Interviewer: Which surface of the target does this binder cover?

Designer: A short helix with its neighbouring loops and strands, on purine nucleoside phosphorylase from a Dadabacteria bacterium. Nothing here comes from an assay; the structures and all effects on binding are a model's predictions.

Interviewer: The target sequence is: MRVFRSALLEKCSGVIHGFVHDPGGPDILRIASAYGLEDIITVNQVHGSTVFFVDNAAGEKSVEADSIVTRQKGAGVGVITADCVPVLVCFPDSGCVCAVHAGWRGTSLRAVRECIGAVCEQYSLKPQDAVAVIGPAIWGCCYEVRDDVASRFVSRFSGEGDWLLEKGDGKFLLDLVEINRIELCDAGVQQVEIMNLCTCCQGLPSYRRDGSGTDKMISFLGISS

The starting design, a 63-residue minibinder, is: MKLTQKEQMRKAWANFSLKELAKIGKLYRRQRRRERRENGEPDDEEYDPDEFLRFMNEYKANQ

The two are predicted to dock like this:
Amino acid sequence: MRVFRSALLEKCSGVIHGFVHDPGGPDILRIASAYGLEDIITVNQVHGSTVFFVDNAAGEKSVEADSIVTRQKGAGVGVITADCVPVLVCFPDSGCVCAVHAGWRGTSLRAVRECIGAVCEQYSLKPQDAVAVIGPAIWGCCYEVRDDVASRFVSRFSGEGDWLLEKGDGKFLLDLVEINRIELCDAGVQQVEIMNLCTCCQGLPSYRRDGSGTDKMISFLGISS
Amino acid sequence: MKLTQKEQMRKAWANFSLKELAKIGKLYRRQRRRERRENGEPDDEEYDPDEFLRFMNEYKANQ
Repeated sequence: MRVFRSALLEKCSGVIHGFVHDPGGPDILRIASAYGLEDIITVNQVHGSTVFFVDNAAGEKSVEADSIVTRQKGAGVGVITADCVPVLVCFPDSGCVCAVHAGWRGTSLRAVRECIGAVCEQYSLKPQDAVAVIGPAIWGCCYEVRDDVASRFVSRFSGEGDWLLEKGDGKFLLDLVEINRIELCDAGVQQVEIMNLCTCCQGLPSYRRDGSGTDKMISFLGISS
Repeated sequence: MKLTQKEQMRKAWANFSLKELAKIGKLYRRQRRRERRENGEPDDEEYDPDEFLRFMNEYKANQ
């Protein structure tokens, strides 16, 4: 089991977090117990931009969403990835935590911006009070796409010189991490960390490299009881 | 023979360098933002591949 930790989130008192590769897993209950959390709540990720607020739920089963939010102490929220961009967000003063799953589709739908906006509206929070961390994901060094995917981003997002490189033969390298960093900044988040780990290059779980049946990572955070 | 949307997009992209595509994207986003304001449409813009493809073809035709 390999665990990566954010320097930025380590400074947030009472915040429990991790970016975890648990081979053959993740075993969510075992990981939650090891970190002193009662649970790590996940969703049925559908590559969209829907935000799930745990605190508003009344025992819902199998929620379809790509962002999860809670203010419940002792509970964690998490997202499961193999290349897609995981984003952990904390509002330290309010004890609000969020986990966002952003693949290329979710990124094109502005999933992180939607999450920040929804959370700030729901709880009357300011984006400037957030701390955000982009965890291990496939990077622009490895994430090859074609014109159909690239056109979705060129038509909707600025700053192409920072996140799109021509590879030749109608192929491009797309940097979803940089796009999500820009989206967080545009949403007003001032404290953003990128963990500088490419899942494909670094031997972490990678769908692009290994295909279906690859291991997964879980990225999670919660407030201690 | 009628090309699929995906085939049409690929053909349109082949006409331009990445630098030109960046310029086309900027112009398209500016035009869409203006039209949404004028029509009272929502801030959030959905991707419409047919609309972007038409914009690219018009840009090519006016070079």

Each variant is compared with its parent, the best design so far. Would K6L+Y28I+R29M, in the binder's first two helices, bind better or worse?

Designer: The starting design has no reliable placement on the target, so these residues have no known partners. The variant is predicted to bind worse. Trading two positive charges and a ring for greasy side chains still leaves the placement uncertain, with no contacts to explain the drop.

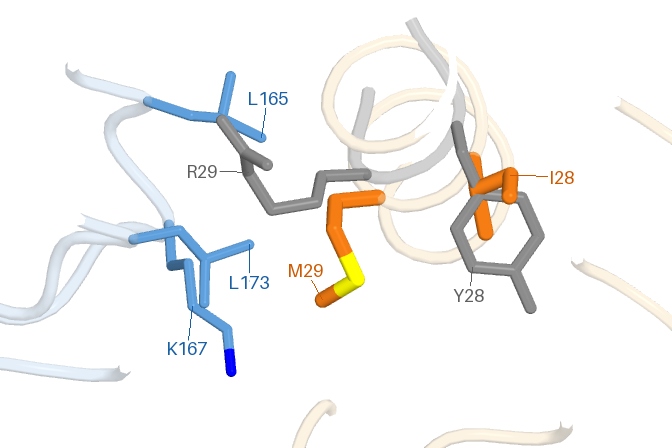
R29M and Y28I near target L165, K167 and L173, with the old binder overlaid on the new pose, old side chains gray, new ones orange and target residues blue. Only one of the repeated predictions is pictured each time, with dashes for its possible hydrogen bonds; the text counts only contacts that most of the models share.

Interviewer: Does W13F, in the first helix, enhance affinity?

Designer: W13 likewise has no defined contacts. Yes, predicted affinity is enhanced, and this becomes the parent. The binder now takes a definite position, with F13 against target D147, A150, S151 and F172. The smaller, nonpolar ring probably fits a space that is awkward for tryptophan.

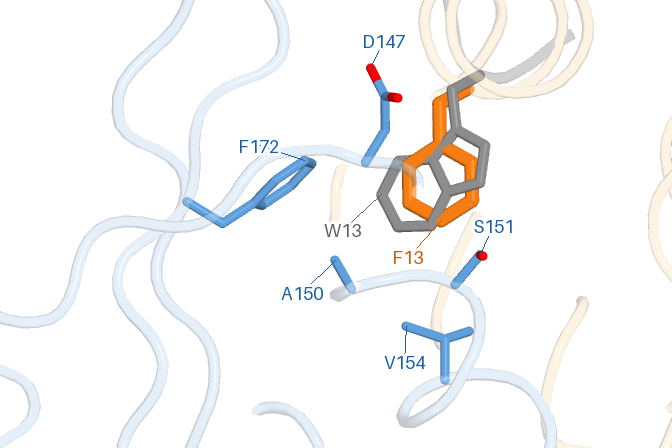
W13F with target D147, A150, S151, V154 and F172.

Interviewer: Does Y47I, in the binder's loop, hurt binding?

Designer: Y47 hydrogen-bonds to target S151 and lies against S151, R152 and S155. Yes, predicted binding suffers badly, and the clear docking is lost. Isoleucine has neither the flat ring nor the hydroxyl, both of which plausibly suit this polar helix face.

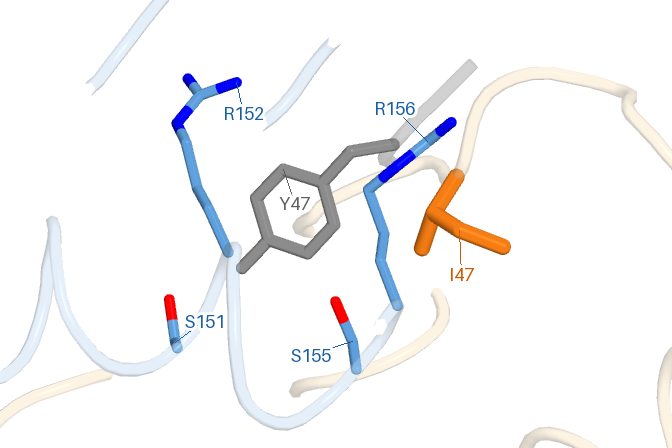
Y47I with target S151, R152, S155 and R156.

Interviewer: What is the impact of R10E+E45D+Y47L?

Designer: R10, in the first helix, rests on target D147, near the like-charged R146. In the loop, E45 makes a backbone hydrogen bond with target R156, and Y47 holds target S151. Predicted binding strength falls sharply, with no dependable pose. Losing tyrosine again could be enough, though a glutamate beside target D147 may also be repelled.

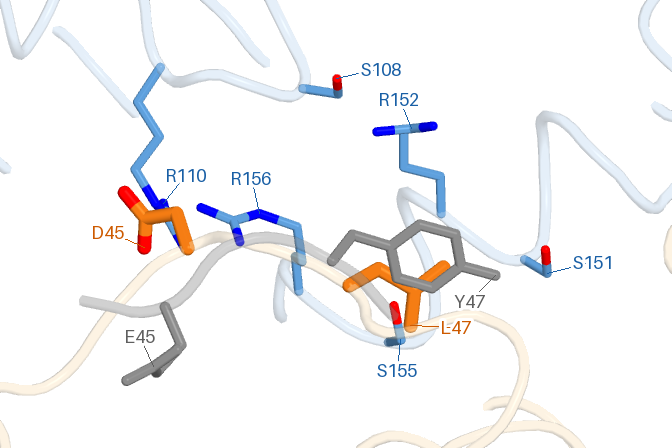
Y47L and E45D overlaid on the parent's pose, with target R110, S151, R152, S155 and R156.

Interviewer: Claim: E51L, in the third helix, binds about as well as the parent. True or false?

Designer: E51 has no lasting contact with the target. Even so, false: the variant is predicted to bind worse, and its placement becomes uncertain. The contacts don't explain why.

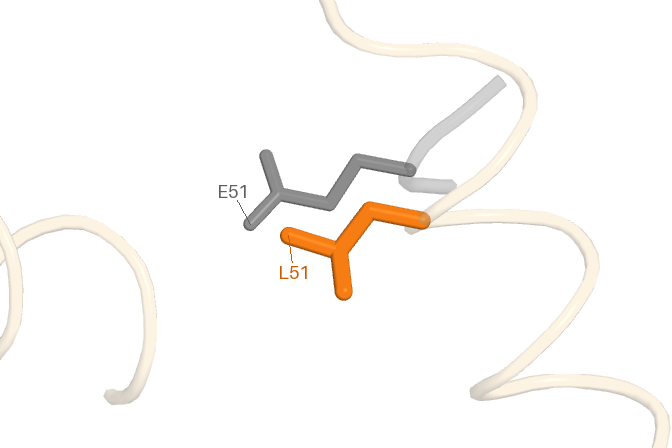
E51L, with no target residue close enough to draw.

Interviewer: Would R10I+Y28L+R29F bind better or worse?

Designer: R10 rests on target D147, and Y28 on target S155. R29, in the second helix, hydrogen-bonds to the backbone of target V154 and F157, lies along S155, R156 and S158, and forms a salt bridge with E160. The prediction is far worse, without a settled pose. Phenylalanine cannot make arginine's polar bonds, a likely cause, but the three mutations aren't separated.

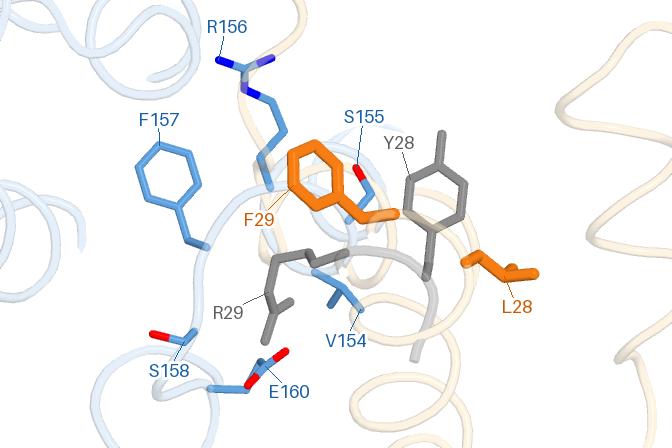
R29F and Y28L overlaid on the parent's pose, with target V154 through S158 and E160.

Interviewer: Does F13Y+Y47V+F52Y enhance affinity?

Designer: F13 sits by target A150 and F172, Y47 bonds to target S151, and F52, in the third helix, covers target S151 and S155. No, predicted affinity is greatly diminished, and no clear docking remains. The added hydroxyls may be hard to bury, but removing Y47 could account for it alone.

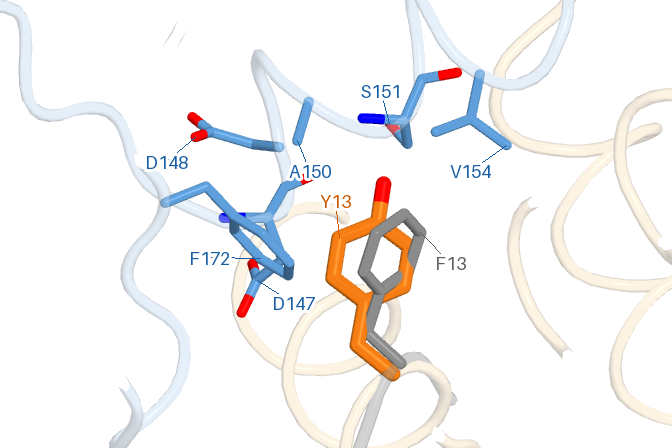
F13Y overlaid on the parent's pose, with target D147, A150, S151, V154 and F172.

Interviewer: Does F13Y+L18K+Y47E hurt binding?

Designer: F13 and Y47 have those same partners, while L18, in the second helix, meets target L164 and L165. Yes, predicted binding is badly hurt, and the model cannot place the binder reliably. Lysine presumably suits those leucines poorly. Since Y47 is replaced again, the effect of F13Y itself remains unknown.

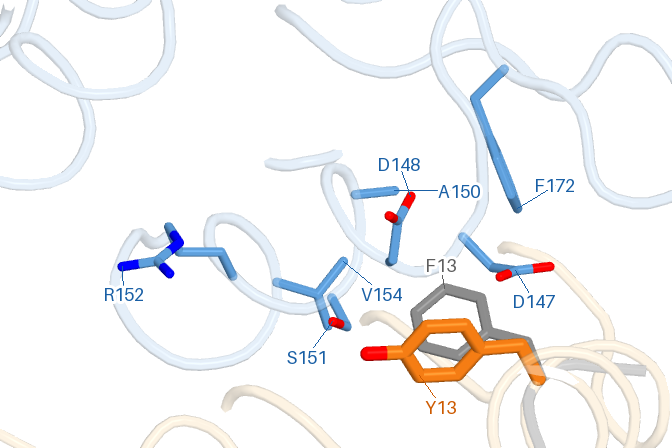
F13Y overlaid on the parent's pose, with target D147, A150, S151, R152, V154 and F172.

Interviewer: What does R29W do to binding strength?

Designer: R29 is the arginine bonded to the backbone of target V154 and F157 and paired with E160. Predicted strength drops steeply, and the pose becomes unreliable. Arginine can offer several hydrogen bonds to the carbonyls exposed at a helix end, which a bulky, neutral indole probably cannot match.

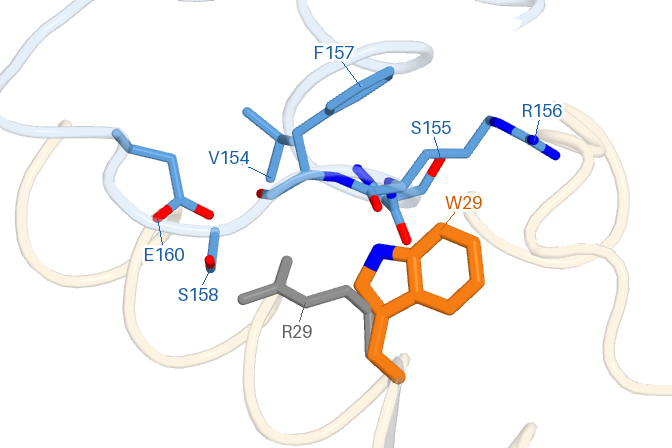
R29W overlaid on the parent's pose, with target V154 through S158 and E160.

Interviewer: True or false: A22N, in the second helix, binds about equally to the parent?

Designer: A22 touches target E160. False: the variant is predicted to bind better, and it becomes the parent. N22 only grazes target V154 and G159, while binder R29 loses contact with target S158. A small polar side chain may suit this loop edge, though such light contacts explain little.

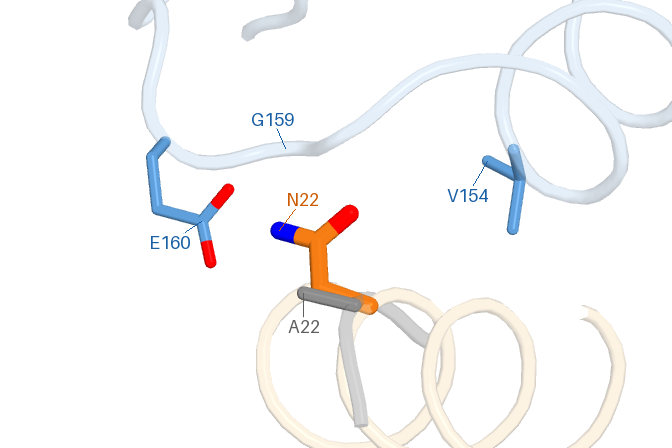
A22N with target V154, G159 and E160.

Interviewer: Would Y28F+E41L+E51L bind better or worse?

Designer: Y28 leans on target S155; E41, in the loop, and E51 have no regular partners. It is predicted to bind better, so all three carry forward. F28 keeps the S155 contact, suggesting the hydroxyl is dispensable, and neither leucine engages the target. E51L was unfavorable alone in an earlier parent, so either its effect depends on context or the other mutations outweigh it.

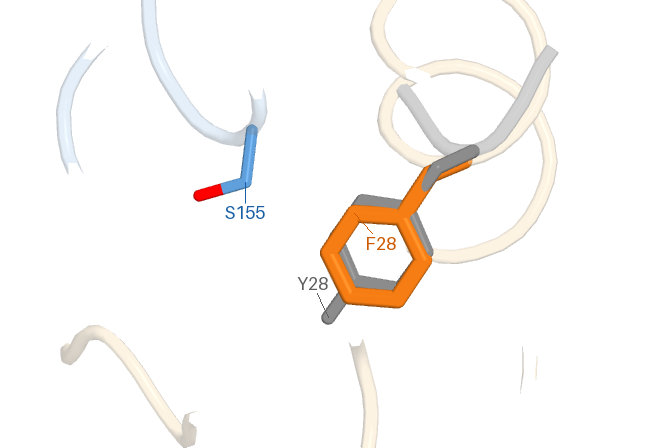
Y28F with target S155.

Interviewer: Does R29H enhance affinity?

Designer: In this parent, R29 still bonds to the backbone of target V154 and F157 and lies along S155, R156 and F157. No, predicted affinity is much diminished, with no trustworthy placement. Histidine is polar but shorter and mostly neutral, so reach and charge both seem to matter.

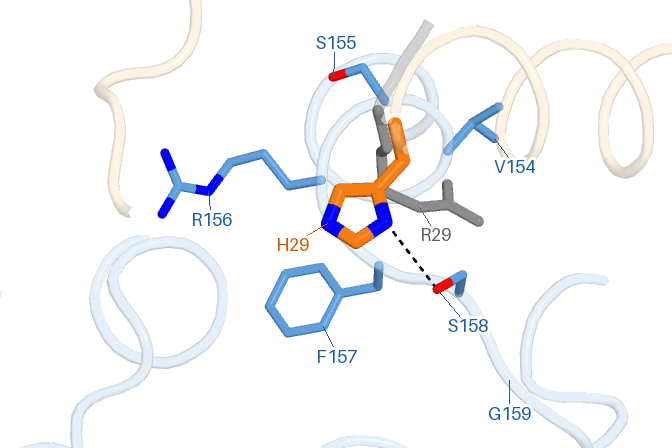
R29H with target V154 through G159.

Interviewer: Does E20R, in the second helix, hurt binding?

Designer: E20 makes no consistent contact with the target. Yes, predicted binding is hurt severely. R20 finds no partner either, and binder Y47 loses a contact with target R156. The charge reversal might disturb an already lysine- and arginine-rich helix, but the contacts don't account for so large a drop.

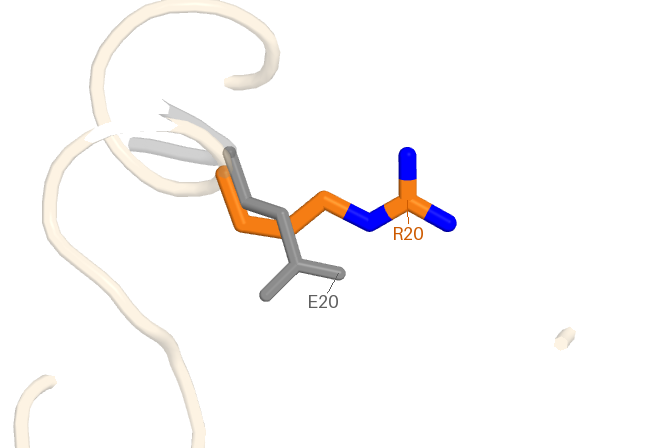
E20R, with no target residue close enough to draw.

Interviewer: What is the impact of L18A+G25E+Y47F?

Designer: L18 meets target L164 and L165. G25, in the same helix, just brushes target V154 and S155. Y47 bonds to target S151 and touches R152, S155 and R156. Predicted binding strength decreases greatly, leaving no clear pose. Any of the three could be responsible: alanine gives up nonpolar contact, glutamate may crowd the target helix, and phenylalanine lacks the hydroxyl.

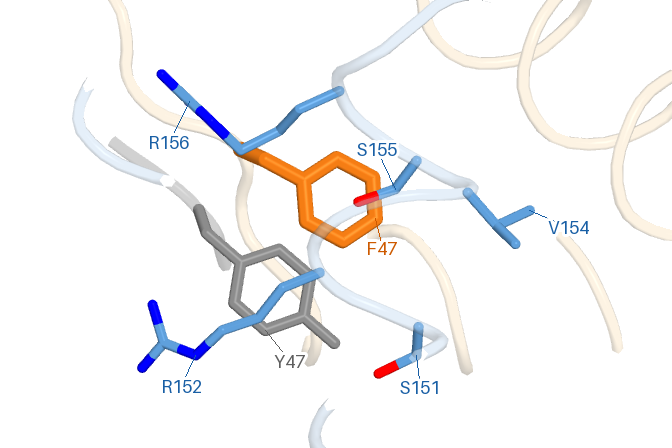
Y47F overlaid on the parent's pose, with target S151, R152, V154, S155 and R156.

Interviewer: Claim: N15Y+D48N+R54K and the parent bind about equally. True or false?

Designer: These lie in the first helix, the loop and the third helix, and none has a steady target partner. False: the variant is predicted to bind far better, and becomes the parent. The new residues stay off the target too. Elsewhere, binder F13 gains target V154, binder K6 loses a salt bridge with target D148, and binder Y47 loses its contact with target R156. The binder may seat itself differently, but no single mutation can be credited.

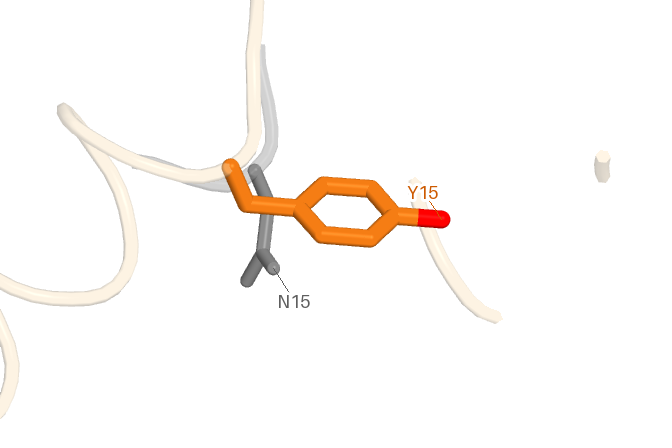
N15Y, with no target residue close enough to draw.

Interviewer: Would F52N bind better or worse?

Designer: F52 covers target S151 and S155. The prediction is far worse, and the defined pose disappears. Asparagine could in principle bond to serines, so what seems to count is the broad ring, perhaps also as support for the binder's fold.

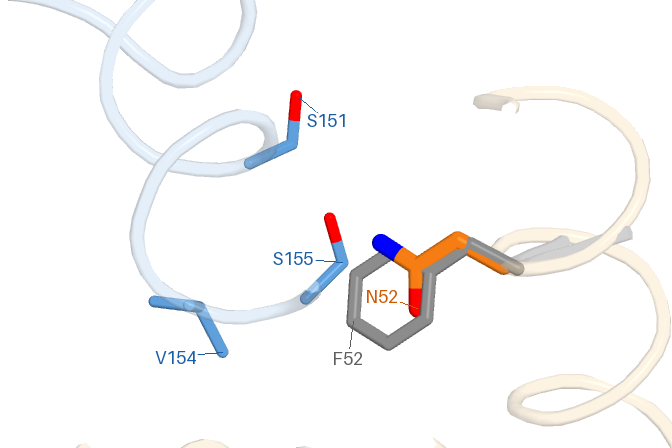
F52N overlaid on the parent's pose, with target S151, V154 and S155.

Interviewer: Which design is best overall?

Designer: The one carrying W13F+N15Y+A22N+Y28F+E41L+D48N+E51L+R54K. It has a confidently modelled interface and is predicted to bind far better than the start.

Its sequence is: MKLTQKEQMRKAFAYFSLKELNKIGKLFRRQRRRERRENGLPDDEEYNPDLFLKFMNEYKANQ

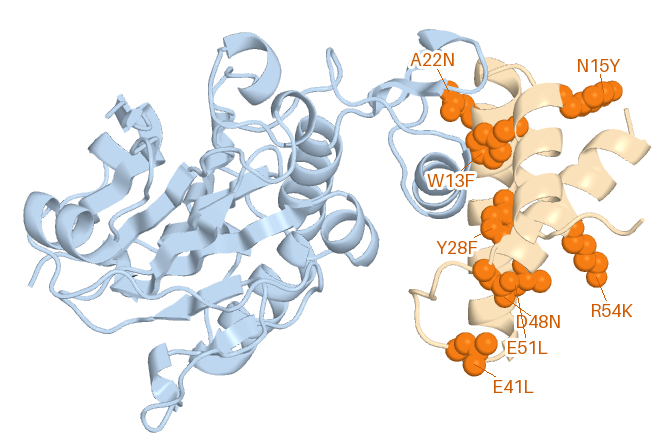
The whole final complex, with the target pale blue, the binder pale orange and side chains that differ from the start as orange spheres.

Interviewer: What does this target want from a binder?

Designer: The predictions favor aromatic rings along the target helix. Binder position 13 prefers phenylalanine to tryptophan, against target A150, V154 and F172. Tyrosine at 47 bonds to target S151, and phenylalanine at 52 covers target S151 and S155. Arginine at 29 grips the backbone at the helix end. Single mutations support those four choices, along with asparagine at 22, finally modelled against target E160.

Less directly tested are binder L18 on target L164, L165 and F172, binder F28 on target S155, and the salt bridges from binder R10 to target D147 and from binder D44 to target R110 and R156.

The predictions argue against swapping R29 for a ring, giving up the aromatic side chains at 47 or 52, and putting arginine at 20. Positions that never touch the target also need care, because mutations there move predicted binding a long way in both directions.